Target, the U-box domain of putative U-box domain-containing protein 53 from Arabidopsis thaliana: QPPSHFFCPLLKDVMKEPCIAADGYTYDRRAIEEWMENHRTSPVTNSPLQNVNLLPNHTLYAAIVEWRNRNQ

Starting antibody Fv: VH: QVQLVQSGAEVKKPGSSVKVSCKASGGLSNVYRYSWVRQAPGQGLEYLGYIILLARHINYNEKFKGRVTITADKSTSTAYMELSSLRSEDTAVYYCARFNIIPLPADYDVDVWGQGTMVTVSS VL: DVVMTQSPLSLPVTLGQPASISCRSSQSLLSSDGDNQLNWFQQRPGQSPRRLIYKASNRASGVPDRFSGSGSGTDFTLKISRVEAEDVGVYYCMQDVYTPDTFGQGTKLEIK

Modelled complex:
């Protein structure tokens, strides 16, 4: 079983492209991008997002890839 | 009030396929997860998979690997579950359910379940 | 898969008395945001299931306050403070932290 923080809060599945949103939480890029098209709030906290910028979470991405390679 | 209306009961032979529909009266929405759960006669609940329209994400229970296909058609407000290579142990009531994907406070929309679709697999 | 184990599987109870159902998971259900993602569902005879409790202890909308959930990590409990006739049915715990979602075996509550 993967660590729970590998799971996207919006998709409830292991992320393919983890990105950090303005709320400090990490989401799969495609999910949070589509979310922000119609919503101005954090999916986790329901508080307003200060901006729509996304930062790739390279460390988490590497951890997910390593986990997948071990568990093929 | 939103309702999920499922297609009618089906009797199928082993080796065939069944496709169960689930029409959402208020339409399909990105804020919900549309899940499929089954229940064999006298047995407990078993998860099959879900679809989230956000990012067109689909998840399947690995137990049913390759036999289950979940789709949705937003223009007809209908989700579908197709189970192939049917066996007698696939005899069950199949439910669709709409759950929130966002863990919001006590103002949560209530989960909505379809009425269930009995699928009987017999020769 | 995360195994969900319920106890007891059959629960005869006298009307008006408390009832308690235990659920144990094979892995911690504590998610990264600090919530235990444990759900309780009720299925009355001949009906579709309905959610009673989410995040271990929060009552879903429209659920009477005689239902309460508690627990954390791997050990969870559903309590009914005073059982009523309409509480007859099967109760399932369910986790949705890990894929796939998994249910307990069910606990059949009956009035004795």
């Amino acid at each position: 079983q993967p660590p729970s923080h590998f799971f996207c809060p919006l998709l409830k599945d292991v992320m393919k492209e983890p990105c950090i949103a303005a709320d400090g939480y990490t989401y799969d890029r495609r999910a949070i991008e589509e979310w922000m098209e119609n919503h101005r709030t954090s999916p986790v906290t329901n508080s307003p997002l200060q901006n729509v910028n996304l930062l790739p979470n390279h460390t988490l991405y590497a951890a997910i890839v390593e986990w997948r390679n071990r568990n093929q | 009030q939103v309702q999920l209306v499922q297609s009618g009961a089906e009797v199928k032979k082993p080796g065939s396929s069944v496709k169960v529909s689930c029409k959402a009266s208020g339409g399909l929405s990105n804020v919900y997860r549309y899940s499929w759960v089954r229940q064999a006669p006298g047995q407990g609940l078993e998860y099959l998979g879900y679809i989230i329209l956000l990012a067109r994400h689909i998840n399947y229970n690995e137990k049913f690997k390759g036999r289950v296909t979940i789709t949705a058609d937003k223009s007809t407000s209908t989700a579908y579950m197709e189970l192939s290579s049917l066996r007698s142990e696939d005899t069950a009531v199949y439910y669709c359910a709409r759950f929130n994907i966002i863990p919001l406070p006590a103002d949560y929309d209530v989960d909505v379940w379809g009425q269930g679709t009995m699928v009987t697999v017999s020769s | 898969d995360v195994v969900m184990t319920q106890s007891p599987l059959s629960l005869p109870v006298t009307l008006g008395q408390p009832a308690s159902i235990s659920c144990r998971s094979s892995q911690s259900l504590l998610s990264s945001d600090g919530d235990n993602q444990l759900n309780w569902f009720q299925q009355r005879p001949g009906q579709s299931p309905r959610r009673l409790i989410y995040k271990a202890s929060n009552r879903a909308s429209g659920v009477p306050d005689r239902f309460s959930g508690s627990g954390s990590g791997t050990d969870f409990t559903l309590k009914i403070s005073r059982v009523e006739a309409e509480d007859v049915g099967v109760y399932y715990c369910m986790q949705d932290v890990y894929t796939p979602d998994t249910f307990g075996q069910g606990t059949k509550l009956e009035i004795k």

Heavy- and light-chain residues carry the prefixes H: and L:, target residues carry none, and numbering is sequential along each chain. The site centred on the target loop from Phe7 to Asp13. The heavy chain covered Leu10, Leu11, Pro43 and the helix bearing Glu34 and Trp35, and hydrogen-bonded to Asp13. The light chain met Gln1, Ser4, His5 and Phe7. All structures and binding outcomes here were computed, and none was measured.

The first variant, H:Leu53Lys, was predicted to bind far more weakly than its parent, the starting design. This CDR-H2 leucine had only grazed Glu34, and with lysine the complex could not be modelled reliably. So slight a contact did not explain the loss.

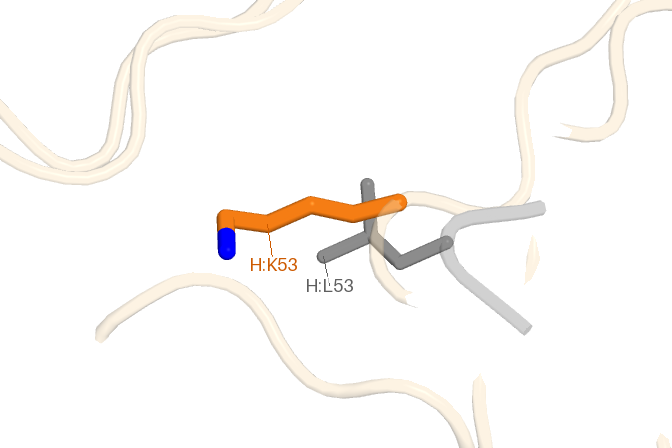
H:Leu53Lys is shown with the old binder overlaid on the new pose and no target residue near enough to draw; close-ups show old side chains gray, new ones orange and target residues blue. Here and below, any dashes link polar atoms that lie close in one sampled model; only those that persist from model to model count as bonds in the text.

Pairing H:Arg33Gln with H:Ile52Val gave a large predicted loss. The arginine had brushed Lys12 and the isoleucine had rested against Leu11, but the variant had no dependable pose. A shorter valine may have covered Leu11 less well, though neither mutation was tested alone.

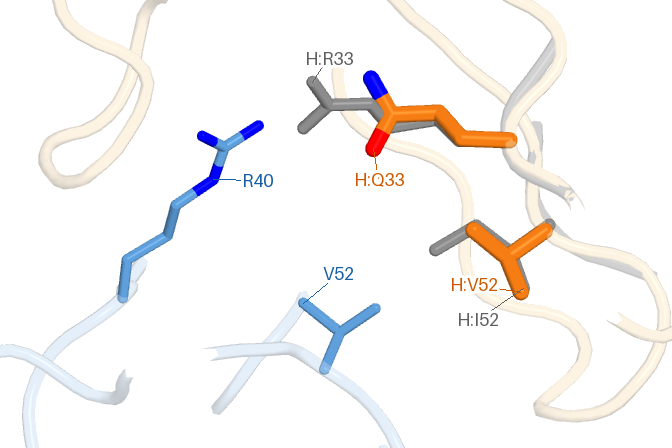
H:Arg33Gln and H:Ile52Val are shown with target Arg40 and Val52, the old binder overlaid on the new pose.

H:Val31Leu with L:Leu30Ser left predicted binding about the same, and the parent was retained. H:Leu31 lay against Trp35 as valine had, and L:Ser30 stayed marginal to Ser4. CDR-H3 gained contacts with Pro9, Leu10 and Lys12 while H:Leu54 lost Trp35, changes that may have offset each other.

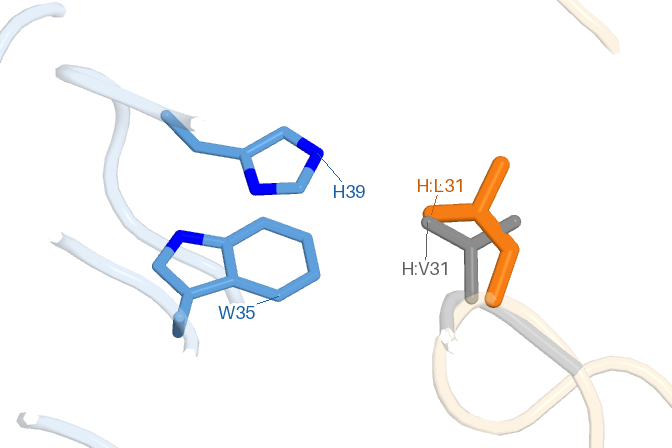
H:Val31Leu is shown with target Trp35 and His39.

Combining H:Val31Leu with H:Ile101Phe brought a predicted loss. The original residues had touched Trp35 and Leu10 respectively, and their replacements could not be placed with confidence. Since H:Leu31 had been tolerated in the previous variant, crowding by the phenyl ring near Leu10 was a plausible but unproven cause.

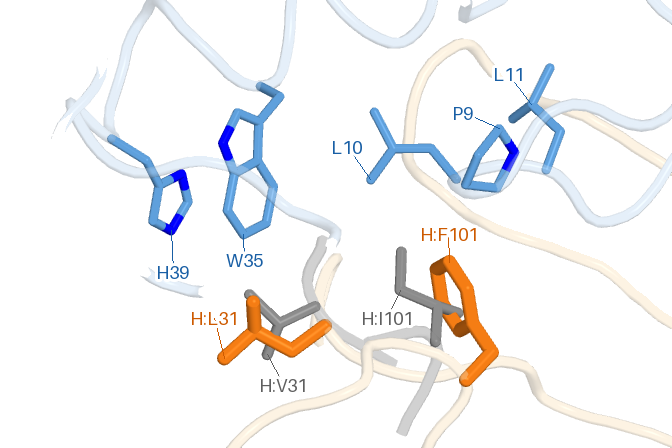
H:Val31Leu and H:Ile101Phe appear with target Pro9, Leu10, Leu11, Trp35 and His39.

The variant carrying L:Asp33Ile and L:Thr99Pro was predicted to bind far more tightly and became the parent. In CDR-L1, aspartate had scarcely reached Tyr25 and Val44, whereas isoleucine nestled against both and against Pro9. This largely nonpolar patch probably suited a branched hydrocarbon better than a carboxylate, which is costly to remove from water. In CDR-L3, proline replaced several glancing contacts with packing against Phe7. Elsewhere, H:Ile102 reached Pro9, and new hydrogen bonds joined L:Ser32 to the Phe7 backbone and H:Asp107 to Asn46. This variant alone could not apportion the credit.

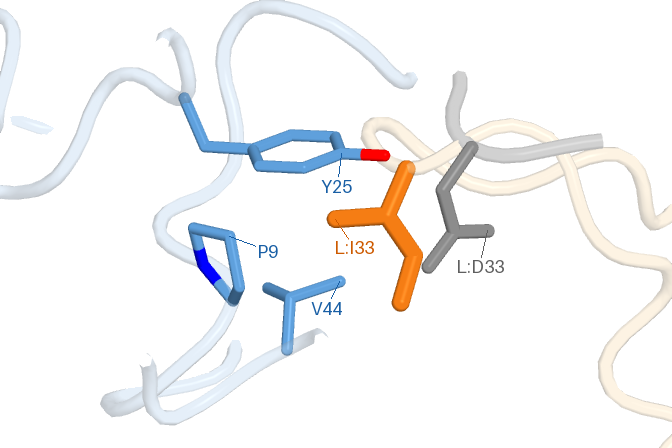
L:Asp33Ile is shown with target Pro9, Tyr25 and Val44.

Against that parent, H:Leu53Pro plus H:Ile102Leu was predicted to bind more weakly. H:Pro53 remained at the fringe of Glu34, while H:Leu102 kept Pro43 and exchanged Pro9 for Trp35. Although an L:Asp96 salt bridge to Lys12 appeared, CDR-H3 let go of Asn46 and L:Leu30 lost its backbone hydrogen bond to Ser4. Proline may have strained CDR-H2, but the two effects were not separated.

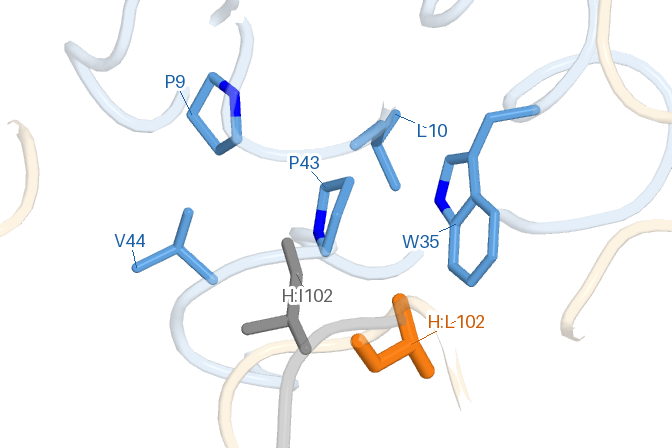
H:Ile102Leu appears with target Pro9, Leu10, Trp35, Pro43 and Val44.

L:Tyr98Phe produced a slight predicted gain and was carried forward. Both rings lay against Gln1, Ser4 and Phe7, suggesting that the hydroxyl was dispensable. The unchanged contacts offered no reason for the improvement.

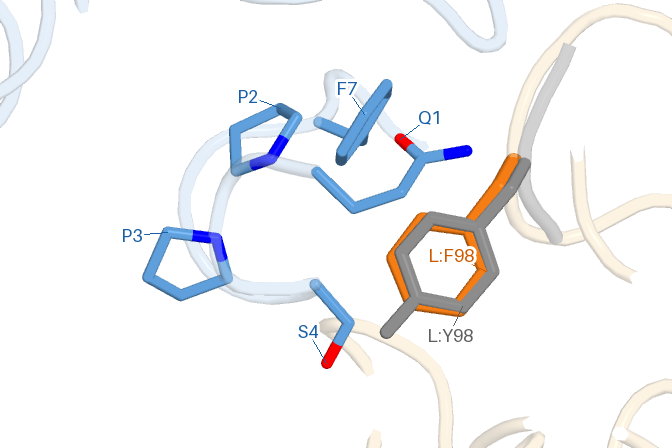
L:Tyr98Phe is shown with target Gln1, Pro2, Pro3, Ser4 and Phe7.

With H:Leu54Lys, the antibody was predicted to bind far more weakly. Leucine had fitted among Leu10, Ala31, Glu34 and Trp35, where the loop met the helix. Lysine kept only Glu34 and formed a salt bridge to Glu37, while H:Val31 lost Trp35 and H:Ala55 lost Arg30. The charge pair apparently could not repay the missing hydrophobic packing.

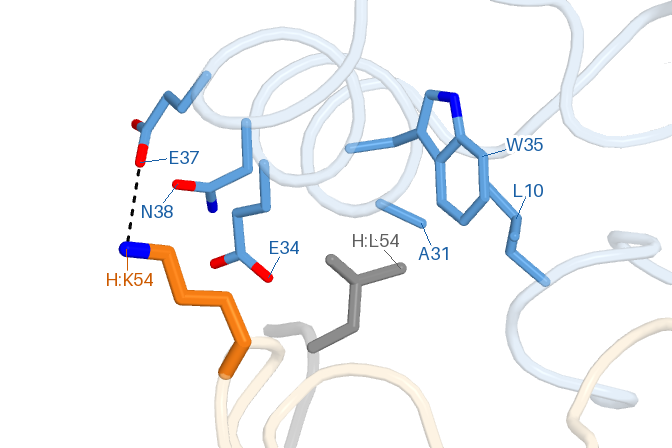
H:Leu54Lys appears with target Leu10, Ala31, Glu34, Trp35, Glu37 and Asn38.

The reversions L:Phe98Tyr and L:Pro99Thr together made no appreciable difference to predicted binding, so the parent stood. Both positions kept their partners, and L:Val97 added a contact with Ser4. This variant differed from the start only by L:Asp33Ile, which pointed to that mutation as the main source of the earlier large gain.

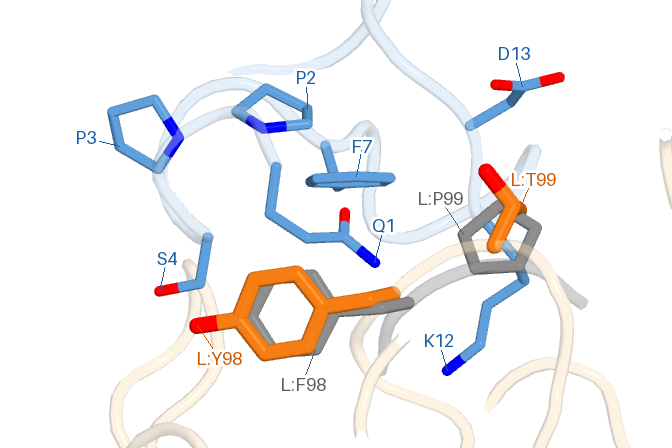
L:Phe98Tyr and L:Pro99Thr are shown with target residues including Gln1, Ser4, Phe7, Lys12 and Asp13.

H:Pro103Tyr was predicted to be roughly neutral and was not kept. Neither residue held a persistent target contact in this comparison, which may explain the tolerance. The H:Asn59 hydrogen bond to Asp13 and the L:Gln27 contact with Gln1 disappeared without evident cost.

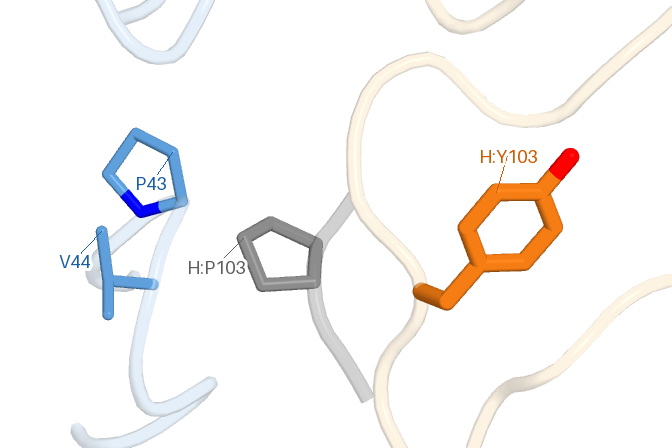
H:Pro103Tyr appears with target Pro43 and Val44.

L:Ser32Tyr led to a predicted loss. Serine had touched His5 and hydrogen-bonded to the Phe7 backbone. Tyrosine gave up that bond but kept His5, reached Pro9 and Tyr25, and made hydrogen bonds to Ser4 and the Thr26 backbone. Meanwhile H:Val31 lost Trp35, H:His57 its bond to Arg30, and L:Gln27 its contact with Gln1. Accommodating the ring may have cost more across the interface than it added locally.

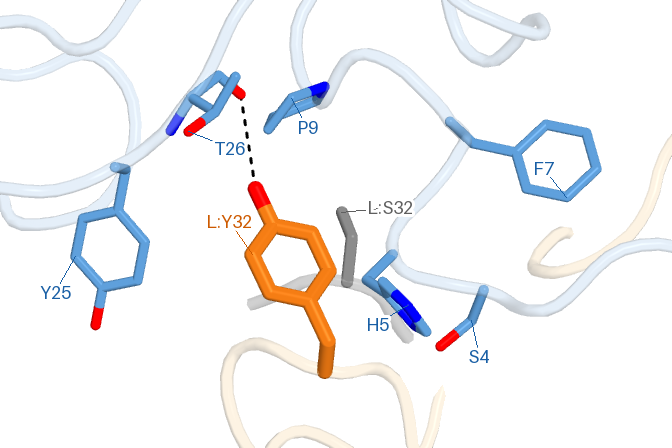
L:Ser32Tyr is shown with target Ser4, His5, Phe7, Pro9, Tyr25 and Thr26.

H:Ile102Leu, now paired with H:Pro105Ser, was predicted to bind more tightly, and both mutations entered the parent. Isoleucine had only skimmed Pro43 in the preceding parent, whereas leucine settled against Pro43 and Trp35. Neither residue at H:105 engaged the target consistently. H:His57 gained packing with Arg30, while H:Val31 lost Trp35 and L:Phe98 lost Gln1. Leucine's branching may have fitted better, or serine may have relaxed the loop. Because H:Leu102 had made the same contacts in a losing variant, the gain could be assigned only to the pair.

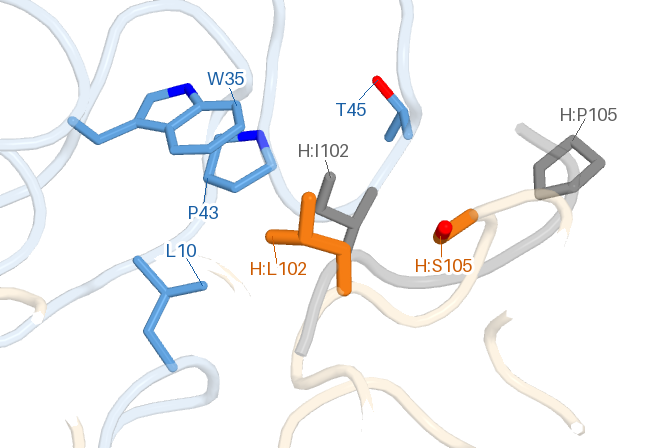
H:Ile102Leu and H:Pro105Ser appear with target Leu10, Trp35, Pro43 and Thr45.

Repeated on this parent, L:Ser32Tyr left predicted binding essentially unchanged and was not adopted. Tyrosine again traded the Phe7 bond for contacts with Ser4, His5, Pro9 and Tyr25. This time H:Val31 regained Trp35 and H:Ile101 engaged Lys12, though other contacts went, including that of L:Ile33 with Pro9. The ring's cost seemed to depend on the rest of the binder.

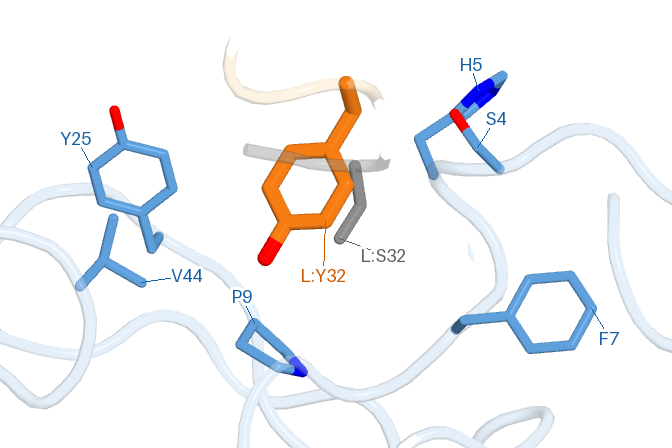
L:Ser32Tyr is shown with target Ser4, His5, Phe7, Pro9, Tyr25 and Val44.

The L:Gln37Asp variant was predicted to bind about as tightly as the parent, which stayed in place. Aspartate turned a faint contact with Lys12 into a salt bridge and L:Phe98 recovered Gln1, but H:Leu54 lost Ala31 and H:His57 lost its packing with Arg30. Those losses, or the cost of desolvating the charges, may have cancelled any benefit.

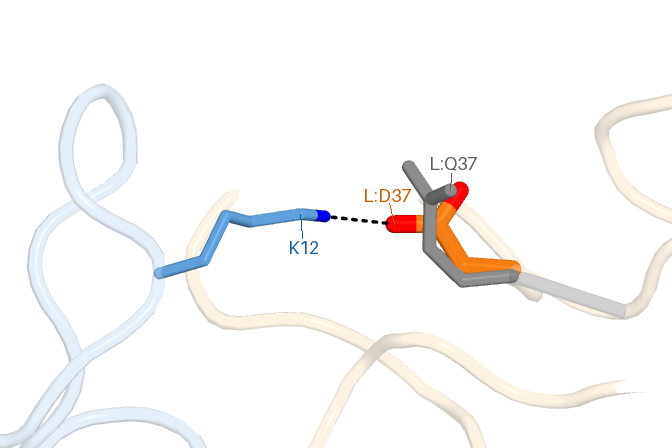
L:Gln37Asp appears with target Lys12.

The best design overall was: VH: QVQLVQSGAEVKKPGSSVKVSCKASGGLSNVYRYSWVRQAPGQGLEYLGYIILLARHINYNEKFKGRVTITADKSTSTAYMELSSLRSEDTAVYYCARFNILPLSADYDVDVWGQGTMVTVSS VL: DVVMTQSPLSLPVTLGQPASISCRSSQSLLSSIGDNQLNWFQQRPGQSPRRLIYKASNRASGVPDRFSGSGSGTDFTLKISRVEAEDVGVYYCMQDVFPPDTFGQGTKLEIK

It carried H:Ile102Leu, H:Pro105Ser, L:Asp33Ile, L:Tyr98Phe and L:Thr99Pro. Its interface was modelled with confidence, and it was predicted to bind far more tightly than the start.

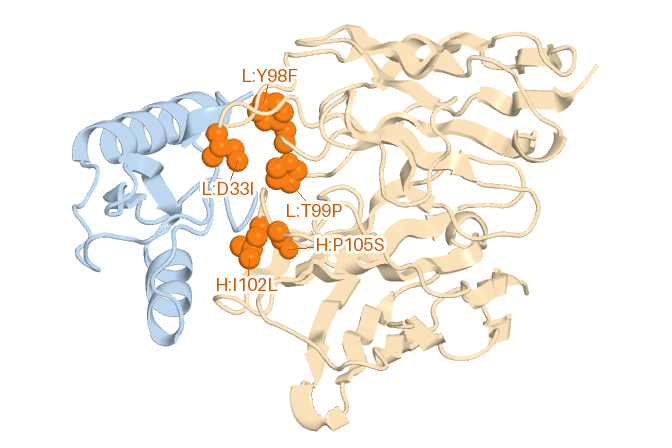
The final complex is shown with the target pale blue, the binder pale orange and side chains differing from the start as orange spheres.

For this target, the predictions favored aliphatic side chains on two patches: isoleucine at L:33 against Pro9, Tyr25 and Val44, and leucine at H:54 against Leu10, Ala31 and Trp35. They also favored H:Leu102 beside Trp35 and Pro43 when accompanied by H:Ser105. Either tested aromatic at L:98 covered Phe7, with a slight edge for phenylalanine. The best model retained H:Ile52 on Leu11 and H:Ile101 on Leu10, along with hydrogen bonds from H:His57 and H:Asn59 to Asp13 and from H:Tyr50 and the small L:Ser32 to the loop backbone. The predictions disfavored aspartate at L:33, lysine at H:53 or H:54, and the paired mutations containing H:Val52, H:Pro53 or H:Phe101. Neither tyrosine at L:32 or H:103 nor added salt bridges to Lys12 or Glu37 brought a predicted gain.